Engineer: The target is the arginine repressor from Pseudoalteromonas: MKKQSPLIQTIKELLKNEQVRSHYELSYYLAERGFDNVSQPQISRILNQLGAVSIKNAQGQAVYVLQRELMMPTLDTEVGELVIEVHHNEALVVVQTLPGAADIISRVLEKQSKKLHILAAIAGDDSVMILPNKIDGIDLLVKKIRQIFAVNL

The starting design is a 65-residue minibinder: MSKSKKELQEAIVKSIAALLMELKKGGNATKIFEAATELFRLAKKNGIDLDEVFKAVVEELKKNQ

Predicted starting complex, target first:
């Protein structure tokens, strides 16, 4: 089993653990970890090899993410078979799951919690209780959750 | 905010946090949802800011983890 070079491994870790906004910031983090003199073309080549893409955040800043992390919503359609139904009242959302599946579903939702405006997701055994960031947005939140898990298509 | 309204808000916050902790321990999700709904409605009836309740619930859960 061939392992990736320490440089490539470090870059993957940095993209996962830091908000890397530029090649300059990546160079800075790499130098802190002992990888001096990594050139801009070398950085660009490694980012391309890893499938890293630049995505604008809410502030309009470009942030590098691994394409694998962007595909997490795509994996949600396969995980959606674990979701039975989505219920809500005026303030709370409940995602009903197969027994033992609530932890997986809550992790999927937490990865998108900022985009979905979720304040907290609390997983039991077969349900995830969701507190919206703003109660006024609960109807939109429910629609997005149903879309992610392909519920009531 | 009056003293009795503040005391009610604190009681509601602690009660919802406790219900969510019971959910994490495998408690009955339907009963927990129904009880939390009634506490939400009690807060709304008394003019308590529901967004603030939920923020306080999250802080309460952090203390109990």
């Amino acid at each position: 089993m061939k392992k990736q070079s320490p440089l490539i491994q470090t870059i993957k870790e940095l993209l996962k653990n830091e908000q890397v906004r530029s090649h300059y910031e990546l160079s800075y983090y790499l130098a802190e970890r002992g990888f001096d003199n990594v050139s801009q073309p070398q950085i660009s080549r490694i980012l391309n090899q890893l499938g890293a893409v630049s995505i604008k955040n809410a502030q309009g800043q470009a942030v590098y993410v691994l394409q694998r992390e962007l595909m997490m919503p795509t994996l949600d359609t396969e995980v959606g078979e674990l979701v039975i139904e989505v219920h809500h009242n005026e303030a709370l959302v409940v995602v009903q799951t197969l027994p033992g599946a609530a932890d997986i579903i809550s992790r999927v939702l937490e990865k998108q919690s900022k985009k979905l405006h979720i304040l907290a997701a609390i997983a039991g055994d077969d349900s995830v209780m969701i507190l919206p960031n703003k109660i006024d947005g609960i109807d939109l939140l429910v629609k997005k959750i149903r879309q992610i898990f392909a519920v009531n298509l | 905010m009056s003293k009795s309204k503040k005391e009610l808000q604190e009681a509601i916050v602690k009660s919802i946090a406790a219900l969510l902790m019971e959910l994490k321990k495998g408690g009955n999700a339907t009963k927990i949802f129904e009880a939390a709904t009634e506490l939400f409605r009690l807060a709304k009836k008394n003019g308590i800011d529901l967004d603030e309740v939920f923020k306080a619930v999250v802080e309460e859960l952090k203390k109990n983890q």

Where do they meet?

Analyst: The binder's three helices lie against target strands bearing Val94, Leu119, Ile122, Met129 and Leu131, and loops spanning Asn89 to Leu92 and Asn133 to Ile135. Substitutions are always in the binder, and residues numbered above 65 are always the target's. All structures and binding changes here are computed, with nothing measured at the bench.

Engineer: Should I expect Phe54Trp + Lys55Gly to leave binding intact, or change it?

Analyst: On helix 3, Phe54 touches target Ala91, Leu92, Leu131, Pro132 and Ile135, while Lys55 grazes Leu119. Predicted binding stays about level, so the parent sequence stands. Tryptophan adds Lys134 and a hydrogen bond to the Pro132 backbone, but glycine makes no lasting contact and binder Leu50 loses Ile135. Gains and losses may cancel.

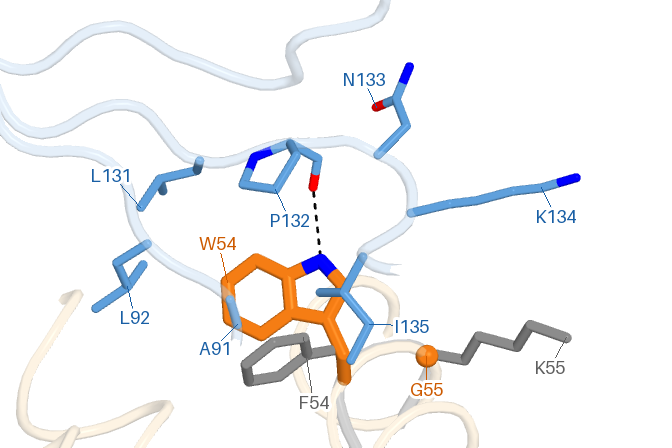
Phe54Trp + Lys55Gly near target Leu131, Pro132 and Ile135, with the old binder overlaid on the new pose, old side chains gray, new orange and target residues blue. The close-ups each come from a single predicted structure, whose polar contacts are dashed; the text follows the consensus of the predictions, so the two can differ.

Engineer: Give me a call on Leu61Glu: keep, cut, or indifferent?

Analyst: Leu61, on helix 3, rests against target Ile122. Cut; predicted binding worsens. Glutamate finds no stable partner, and binder Leu20 loses Leu131. A charged group is probably a poor replacement for leucine beside this nonpolar strand residue.

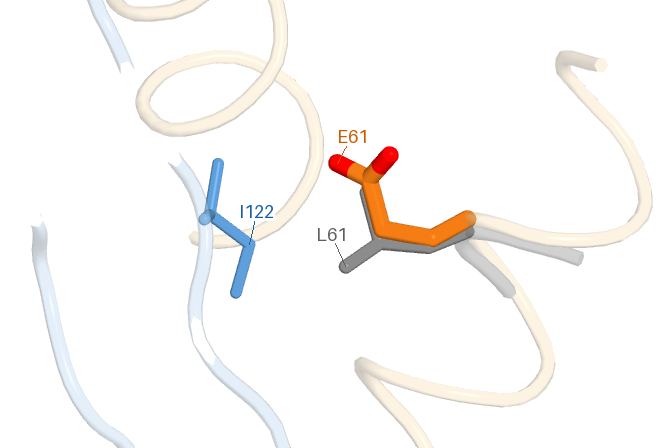
Leu61Glu beside target Ile122.

Engineer: Is Ala36Ile + Lys55Arg something I'd regret ordering, binding-wise?

Analyst: Ala36, on helix 2, only just reaches target Leu92, as Lys55 does Leu119. No, it improves predicted binding, and this candidate becomes the parent sequence. Both new side chains settle against those leucines, although binder Leu20 loses Leu131 and Phe33 loses Met129. The extra bulk plausibly fills gaps, but neither substitution can be credited alone.

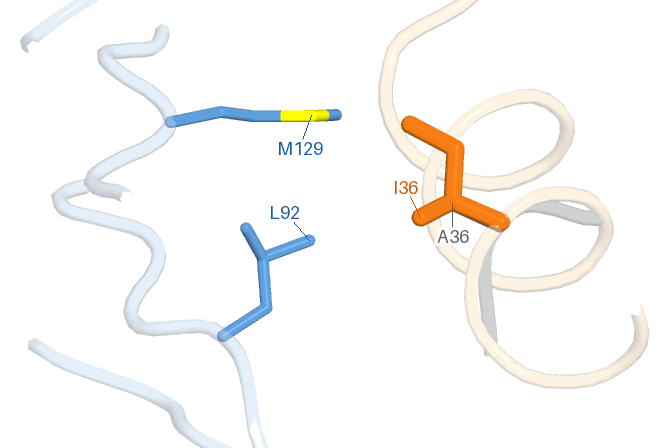
Ala36Ile with target Leu92 and Met129.

Engineer: Is the Ala29Leu + Val58Thr variant an upgrade or a downgrade?

Analyst: Ala29, on helix 2, skims target Asp126, Ser127 and Met129; Val58, on helix 3, meets Leu119. A large predicted downgrade. Leucine reaches Val94 and Ser127, and threonine keeps Leu119. Binder Phe33 regains Met129, but Ile32 loses it and Leu23 leaves Ile122 and Gly124. Leucine may shift the packing, or threonine's hydroxyl may sit poorly against Leu119.

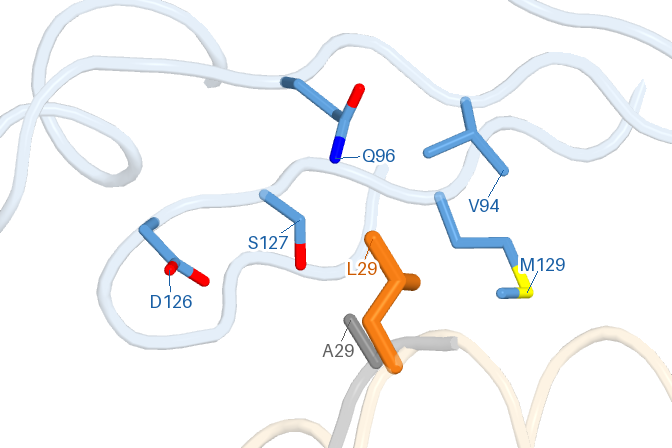
Ala29Leu near target Val94, Ser127 and Met129.

Engineer: Would Ile36Tyr + Val57Glu leave binding intact, or change it?

Analyst: Ile36 leans on target Leu92, and Val57, on helix 3, brushes Leu131. Change it, much for the worse, in the prediction. The binder cannot be placed reliably, so its new contacts are unknown. Crowding by the ring or a charge near Leu131 could be responsible.

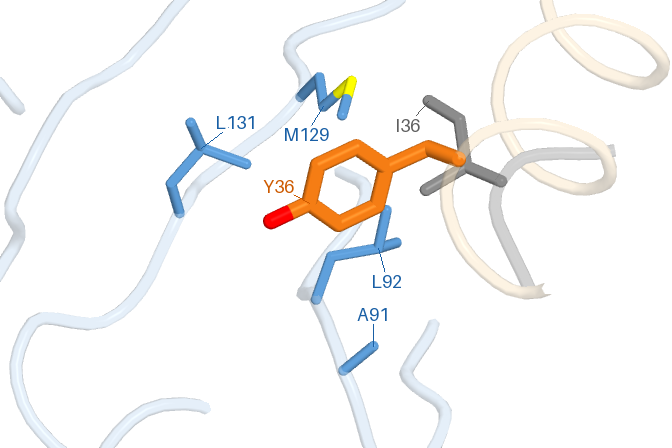
Ile36Tyr with target Ala91, Leu92, Met129 and Leu131.

Engineer: Keep, cut, or indifferent on Leu23Arg + Asp51Val?

Analyst: Leu23, on helix 1, covers target Ile122, Gly124 and Met129. Asp51, on helix 3, touches Lys134 and hydrogen-bonds to the Ile135 backbone. Cut; predicted binding is far worse. No trustworthy arrangement emerges, but arginine brings charge to a nonpolar patch and valine's side chain cannot hydrogen-bond, so either might hurt.

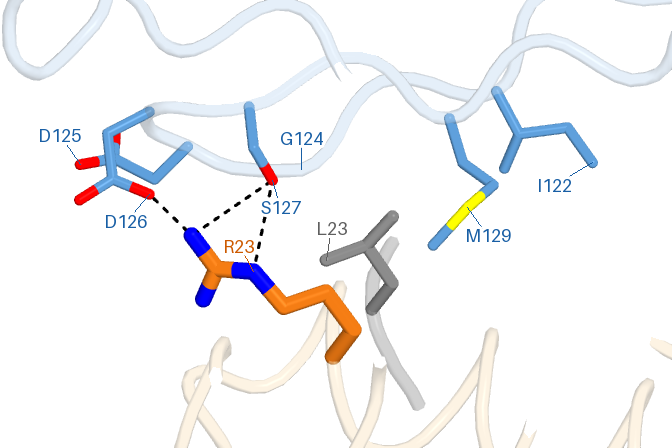
Leu23Arg near target Ile122, Gly124 and Met129.

Engineer: Would I regret ordering Ala29His + Ile36Pro?

Analyst: Ala29 lightly touches target Asp126, Ser127 and Met129, and Ile36 sits on Leu92. Probably; modelled binding gets much worse. Histidine reaches Gln96 and proline retains Leu92, while binder Phe40 trades Glu90 and Ile135 for Leu92. Proline lacks the backbone hydrogen a helix uses and may distort helix 2, though its effect isn't isolated.

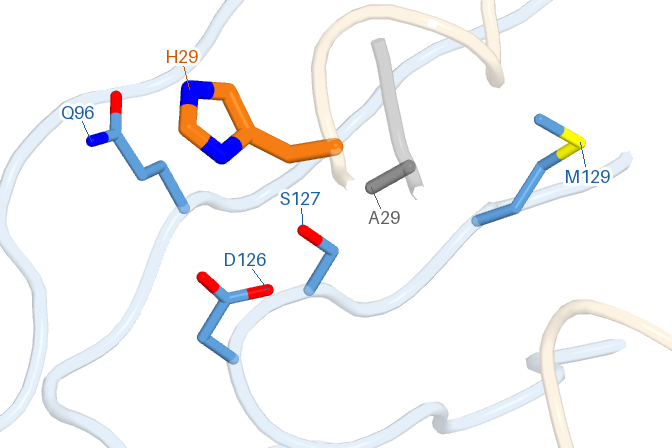
Ala29His with target Gln96, Asp126, Ser127 and Met129.

Engineer: Is Leu20Val + Phe54Val an upgrade or a downgrade?

Analyst: Leu20, on helix 1, contacts target Ile122 and Met129; Phe54 now contacts Ala91, Leu131, Pro132 and Ile135. Neither; a predicted sideways move, which isn't carried forward. Val20 keeps only Ile122, and Val54 keeps Leu131 and Pro132. Binder Leu23 and Ile32 also lose contacts, but Phe33, Ile36 and Phe40 gain some, perhaps compensating.

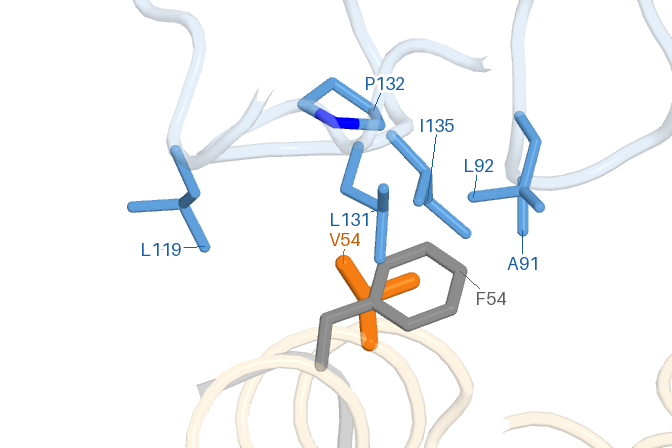
Phe54Val near target Ala91, Leu131, Pro132 and Ile135.

Engineer: Should I expect Phe33Asp + Arg41Lys to change binding?

Analyst: On helix 2, Phe33 lies across target Asn89, Leu92 and Val94, and Arg41 forms a salt bridge with Glu90. Expect a change for the worse. Aspartate hydrogen-bonds to Asn89 but abandons the nonpolar pair, and lysine touches Glu90 without the bridge. Either loss could matter.

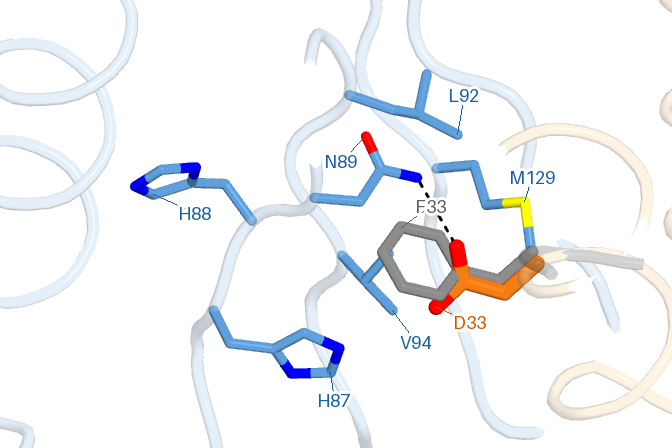
Phe33Asp with target Asn89, Leu92 and Val94.

Engineer: What's your call on Ala29Arg + Thr37Gln?

Analyst: Ala29 is at the fringe of target Asp126, Ser127 and Met129, and Thr37, on helix 2, hydrogen-bonds to Asn89. Indifferent; predicted binding is flat, and the parent sequence stays. Arginine reaches Gln96 and Ser127, while glutamine touches Asn89 without the bond. Size alone at position 29 therefore seems unlikely to explain the earlier setbacks.

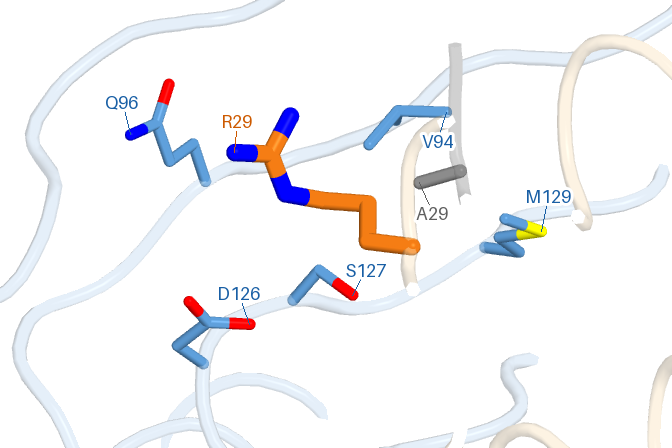
Ala29Arg near target Gln96, Asp126 and Ser127.

Engineer: Is Lys25Ala + Thr30Ser an order I'd regret?

Analyst: Neither Lys25, on helix 1, nor Thr30, on helix 2, holds a consistent target contact. No, predicted binding improves, and both substitutions join the parent sequence. The new residues make no lasting contact either, so the contacts don't explain the gain.

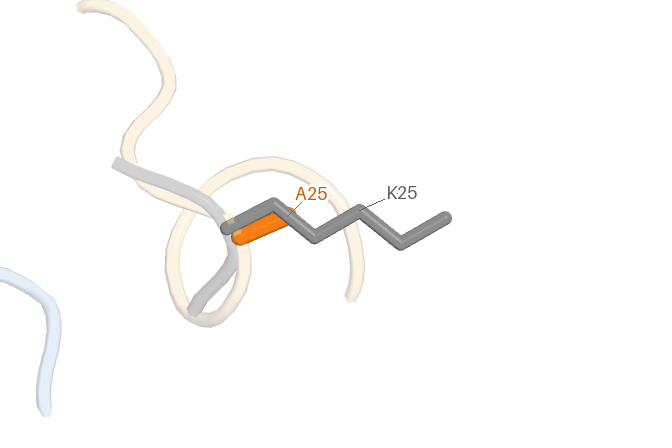
Lys25Ala, with no target residue close enough to draw.

Engineer: Upgrade or downgrade for Phe54Ile?

Analyst: In this parent sequence, Phe54 meets target Ala91, Leu92, Leu131, Pro132 and Ile135. A predicted upgrade, and it is carried forward. Isoleucine keeps Ala91, Leu131 and Pro132. Binder Leu50 and Asp51 now press against Ile135 and Thr37 against Asn89, while Phe40 leaves Glu90 and Ile135. The more compact side chain may let its neighbours seat better.

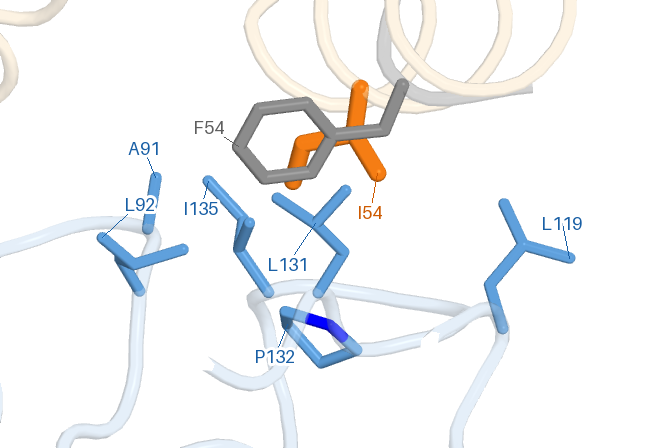
Phe54Ile among target Ala91, Leu92, Leu131, Pro132 and Ile135.

Engineer: Does Phe33Met + Leu50Pro leave binding intact?

Analyst: Phe33 now spans target His88, Asn89, Leu92 and Val94, and Leu50, on helix 3, touches Ile135. Predicted binding changes for the worse. Methionine exchanges His88 and Leu92 for Met129. Proline keeps Ile135, but neighbouring Asp51 loses its packing against Lys134 and Ile135. The missing ring or a disturbed helix could be the cause.

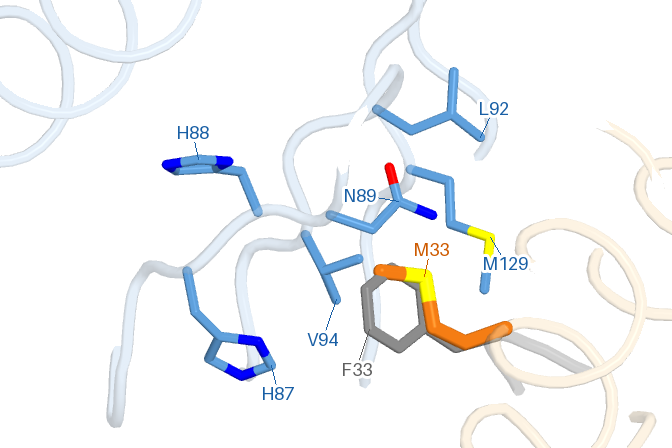
Phe33Met with target His88, Asn89, Leu92, Val94 and Met129.

Engineer: Give me a call on Leu20Glu.

Analyst: Leu20 rests on target Ile122 and Met129. Cut; computed binding worsens. Glutamate still reaches both, but binder Leu23 loses Ile122 and Ile36 loses Leu92. Since valine is tolerated here in an earlier pair, the likely cost is pulling a charge out of water onto a nonpolar surface.

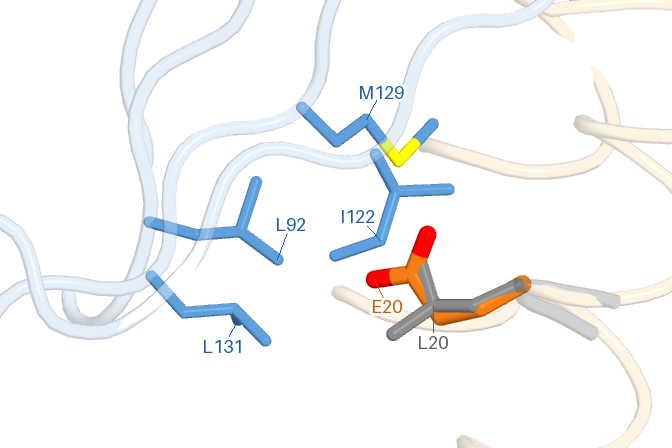
Leu20Glu near target Leu92, Ile122, Met129 and Leu131.

Engineer: Would I regret Gly26Phe + Phe33Ser?

Analyst: Gly26 sits in a binder loop with no regular target partner, while Phe33 covers His88, Asn89, Leu92 and Val94. Probably; predicted binding falls steeply. Phe26 finds no partner, serine merely grazes Asn89, Val94 and Met129, and binder Ile36 loses Leu92. Removing the ring at 33 is a plausible cause, though replacing a flexible loop glycine may contribute.

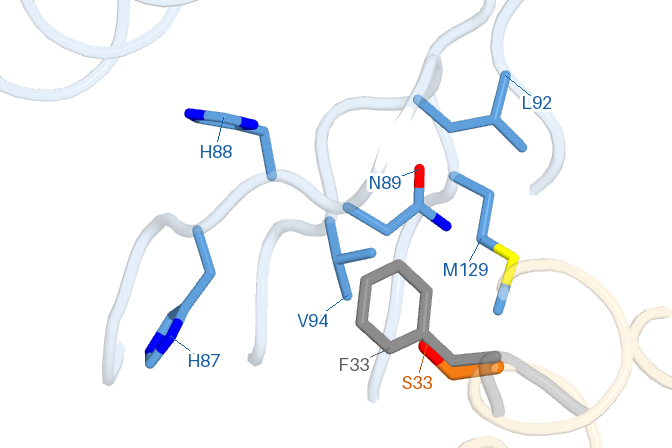
Phe33Ser with target Asn89, Leu92, Val94 and Met129.

Engineer: Is Phe33Tyr an upgrade or a downgrade?

Analyst: Phe33 has the same partners, target His88, Asn89, Leu92 and Val94. Neither; the prediction is a sideways move, so phenylalanine stays. Tyrosine lies against the last three and hydrogen-bonds to the backbone of His88 and Asn89. Those bonds may only repay the cost of taking its hydroxyl out of water.

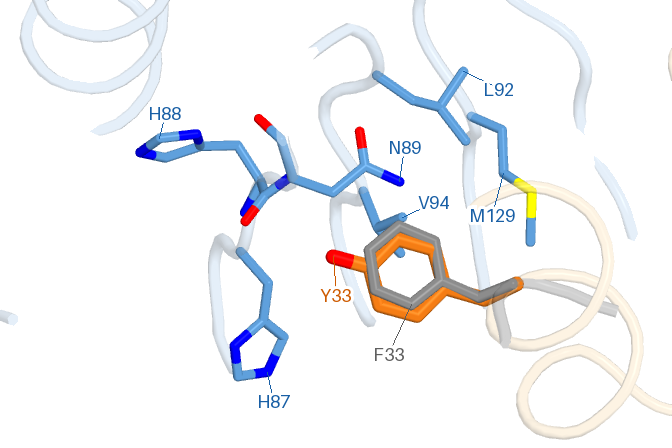
Phe33Tyr beside target His88, Asn89, Leu92 and Val94.

Engineer: Should I expect Ala25Lys + Ile54Tyr to leave binding intact?

Analyst: Ala25 has no settled target contact, and Ile54 touches Ala91, Leu131 and Pro132. Expect it to worsen. Lysine remains unpartnered; tyrosine hydrogen-bonds to the Ala91 backbone and meets Leu131, Pro132 and Ile135. Binder Thr37 and Asp51 lose the packing they gained with isoleucine. The pair reverses part of one earlier gain and replaces another, so either substitution may be responsible.

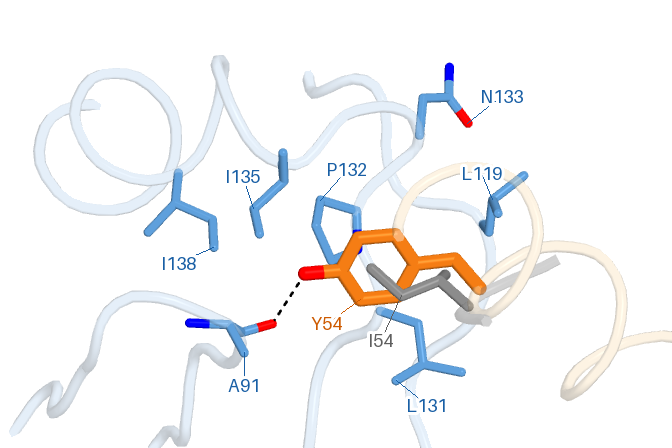
Ile54Tyr near target Ala91, Leu131, Pro132 and Ile135.

Engineer: Keep, cut, or indifferent on Glu10Asp + Gly27Ala?

Analyst: Glu10, on helix 1, and Gly27, in the loop, have no persistent target contacts. Indifferent; modelled binding is flat, and neither substitution is kept. Their replacements also have none, consistent with mild changes outside the interface.

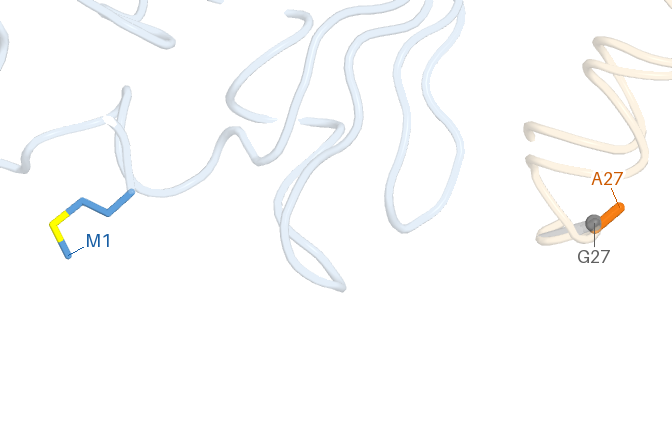
Gly27Ala with target Met1.

Engineer: Is Phe33Thr + Ile36Met something I'd regret ordering?

Analyst: Both old residues touch target Leu92, and Phe33 also meets His88, Asn89 and Val94. Probably; predicted binding gets worse. Methionine holds Leu92 and adds Met129, but threonine only skims Asn89, Val94 and Met129. That fits a need for a ring at 33, without proving it.

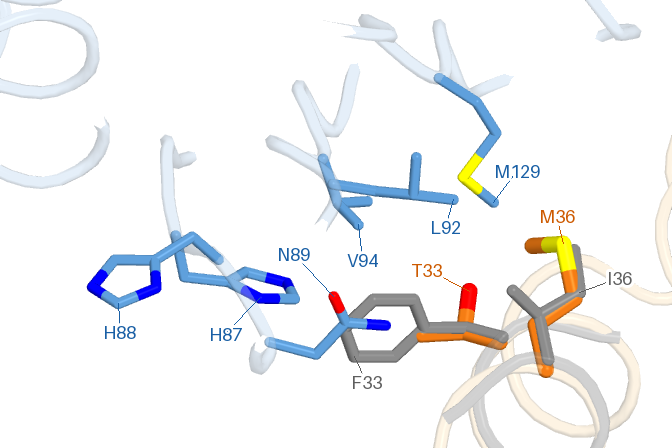
Phe33Thr + Ile36Met with target Asn89, Leu92, Val94 and Met129.

Engineer: Which candidate comes out best overall?

Analyst: The one carrying Lys25Ala + Thr30Ser + Ala36Ile + Phe54Ile + Lys55Arg. It is predicted to bind far better than the start, with a confidently modelled interface.

Its sequence is: MSKSKKELQEAIVKSIAALLMELKAGGNASKIFEAITELFRLAKKNGIDLDEVIRAVVEELKKNQ

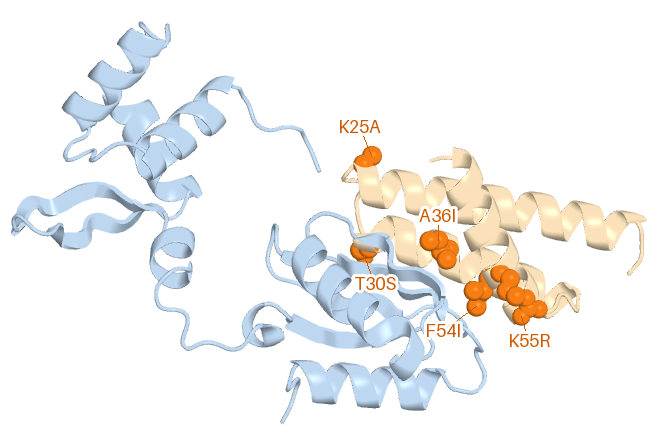
The whole final complex, with the target pale blue, the binder pale orange and side chains that differ from the start as orange spheres.

Engineer: What does this target want from a binder?

Analyst: The predictions favor nonpolar cover over its strands: binder Leu20, Leu23 and Leu61 around target Ile122, Ile32 on Met129, and Val58 on Leu119. At position 33 they favor an aromatic ring over Asn89, Leu92 and Val94, with phenylalanine and tyrosine about equal. Every candidate lacking that ring fares worse, although each carries a second substitution.

At 54, isoleucine against Ala91, Leu131 and Pro132 is the only predicted gain traced to a single substitution. Ile36 against Leu92 arrives together with Arg55, and Ala25 with Ser30, so credit belongs to each pair. The best model also keeps polar links to the target's loops: Thr37 to Asn89, Arg41 to Glu90, and Asp51 to the Ile135 backbone.

The predictions argue against glutamate at 20 or 61 and, less directly, against charge at 23 or 57, tyrosine at 36, and proline in the contacting helices. Extra hydrogen bonds from 33 or 54 come with no computed gain, so the modelled preference is for nonpolar side chains sized to fit.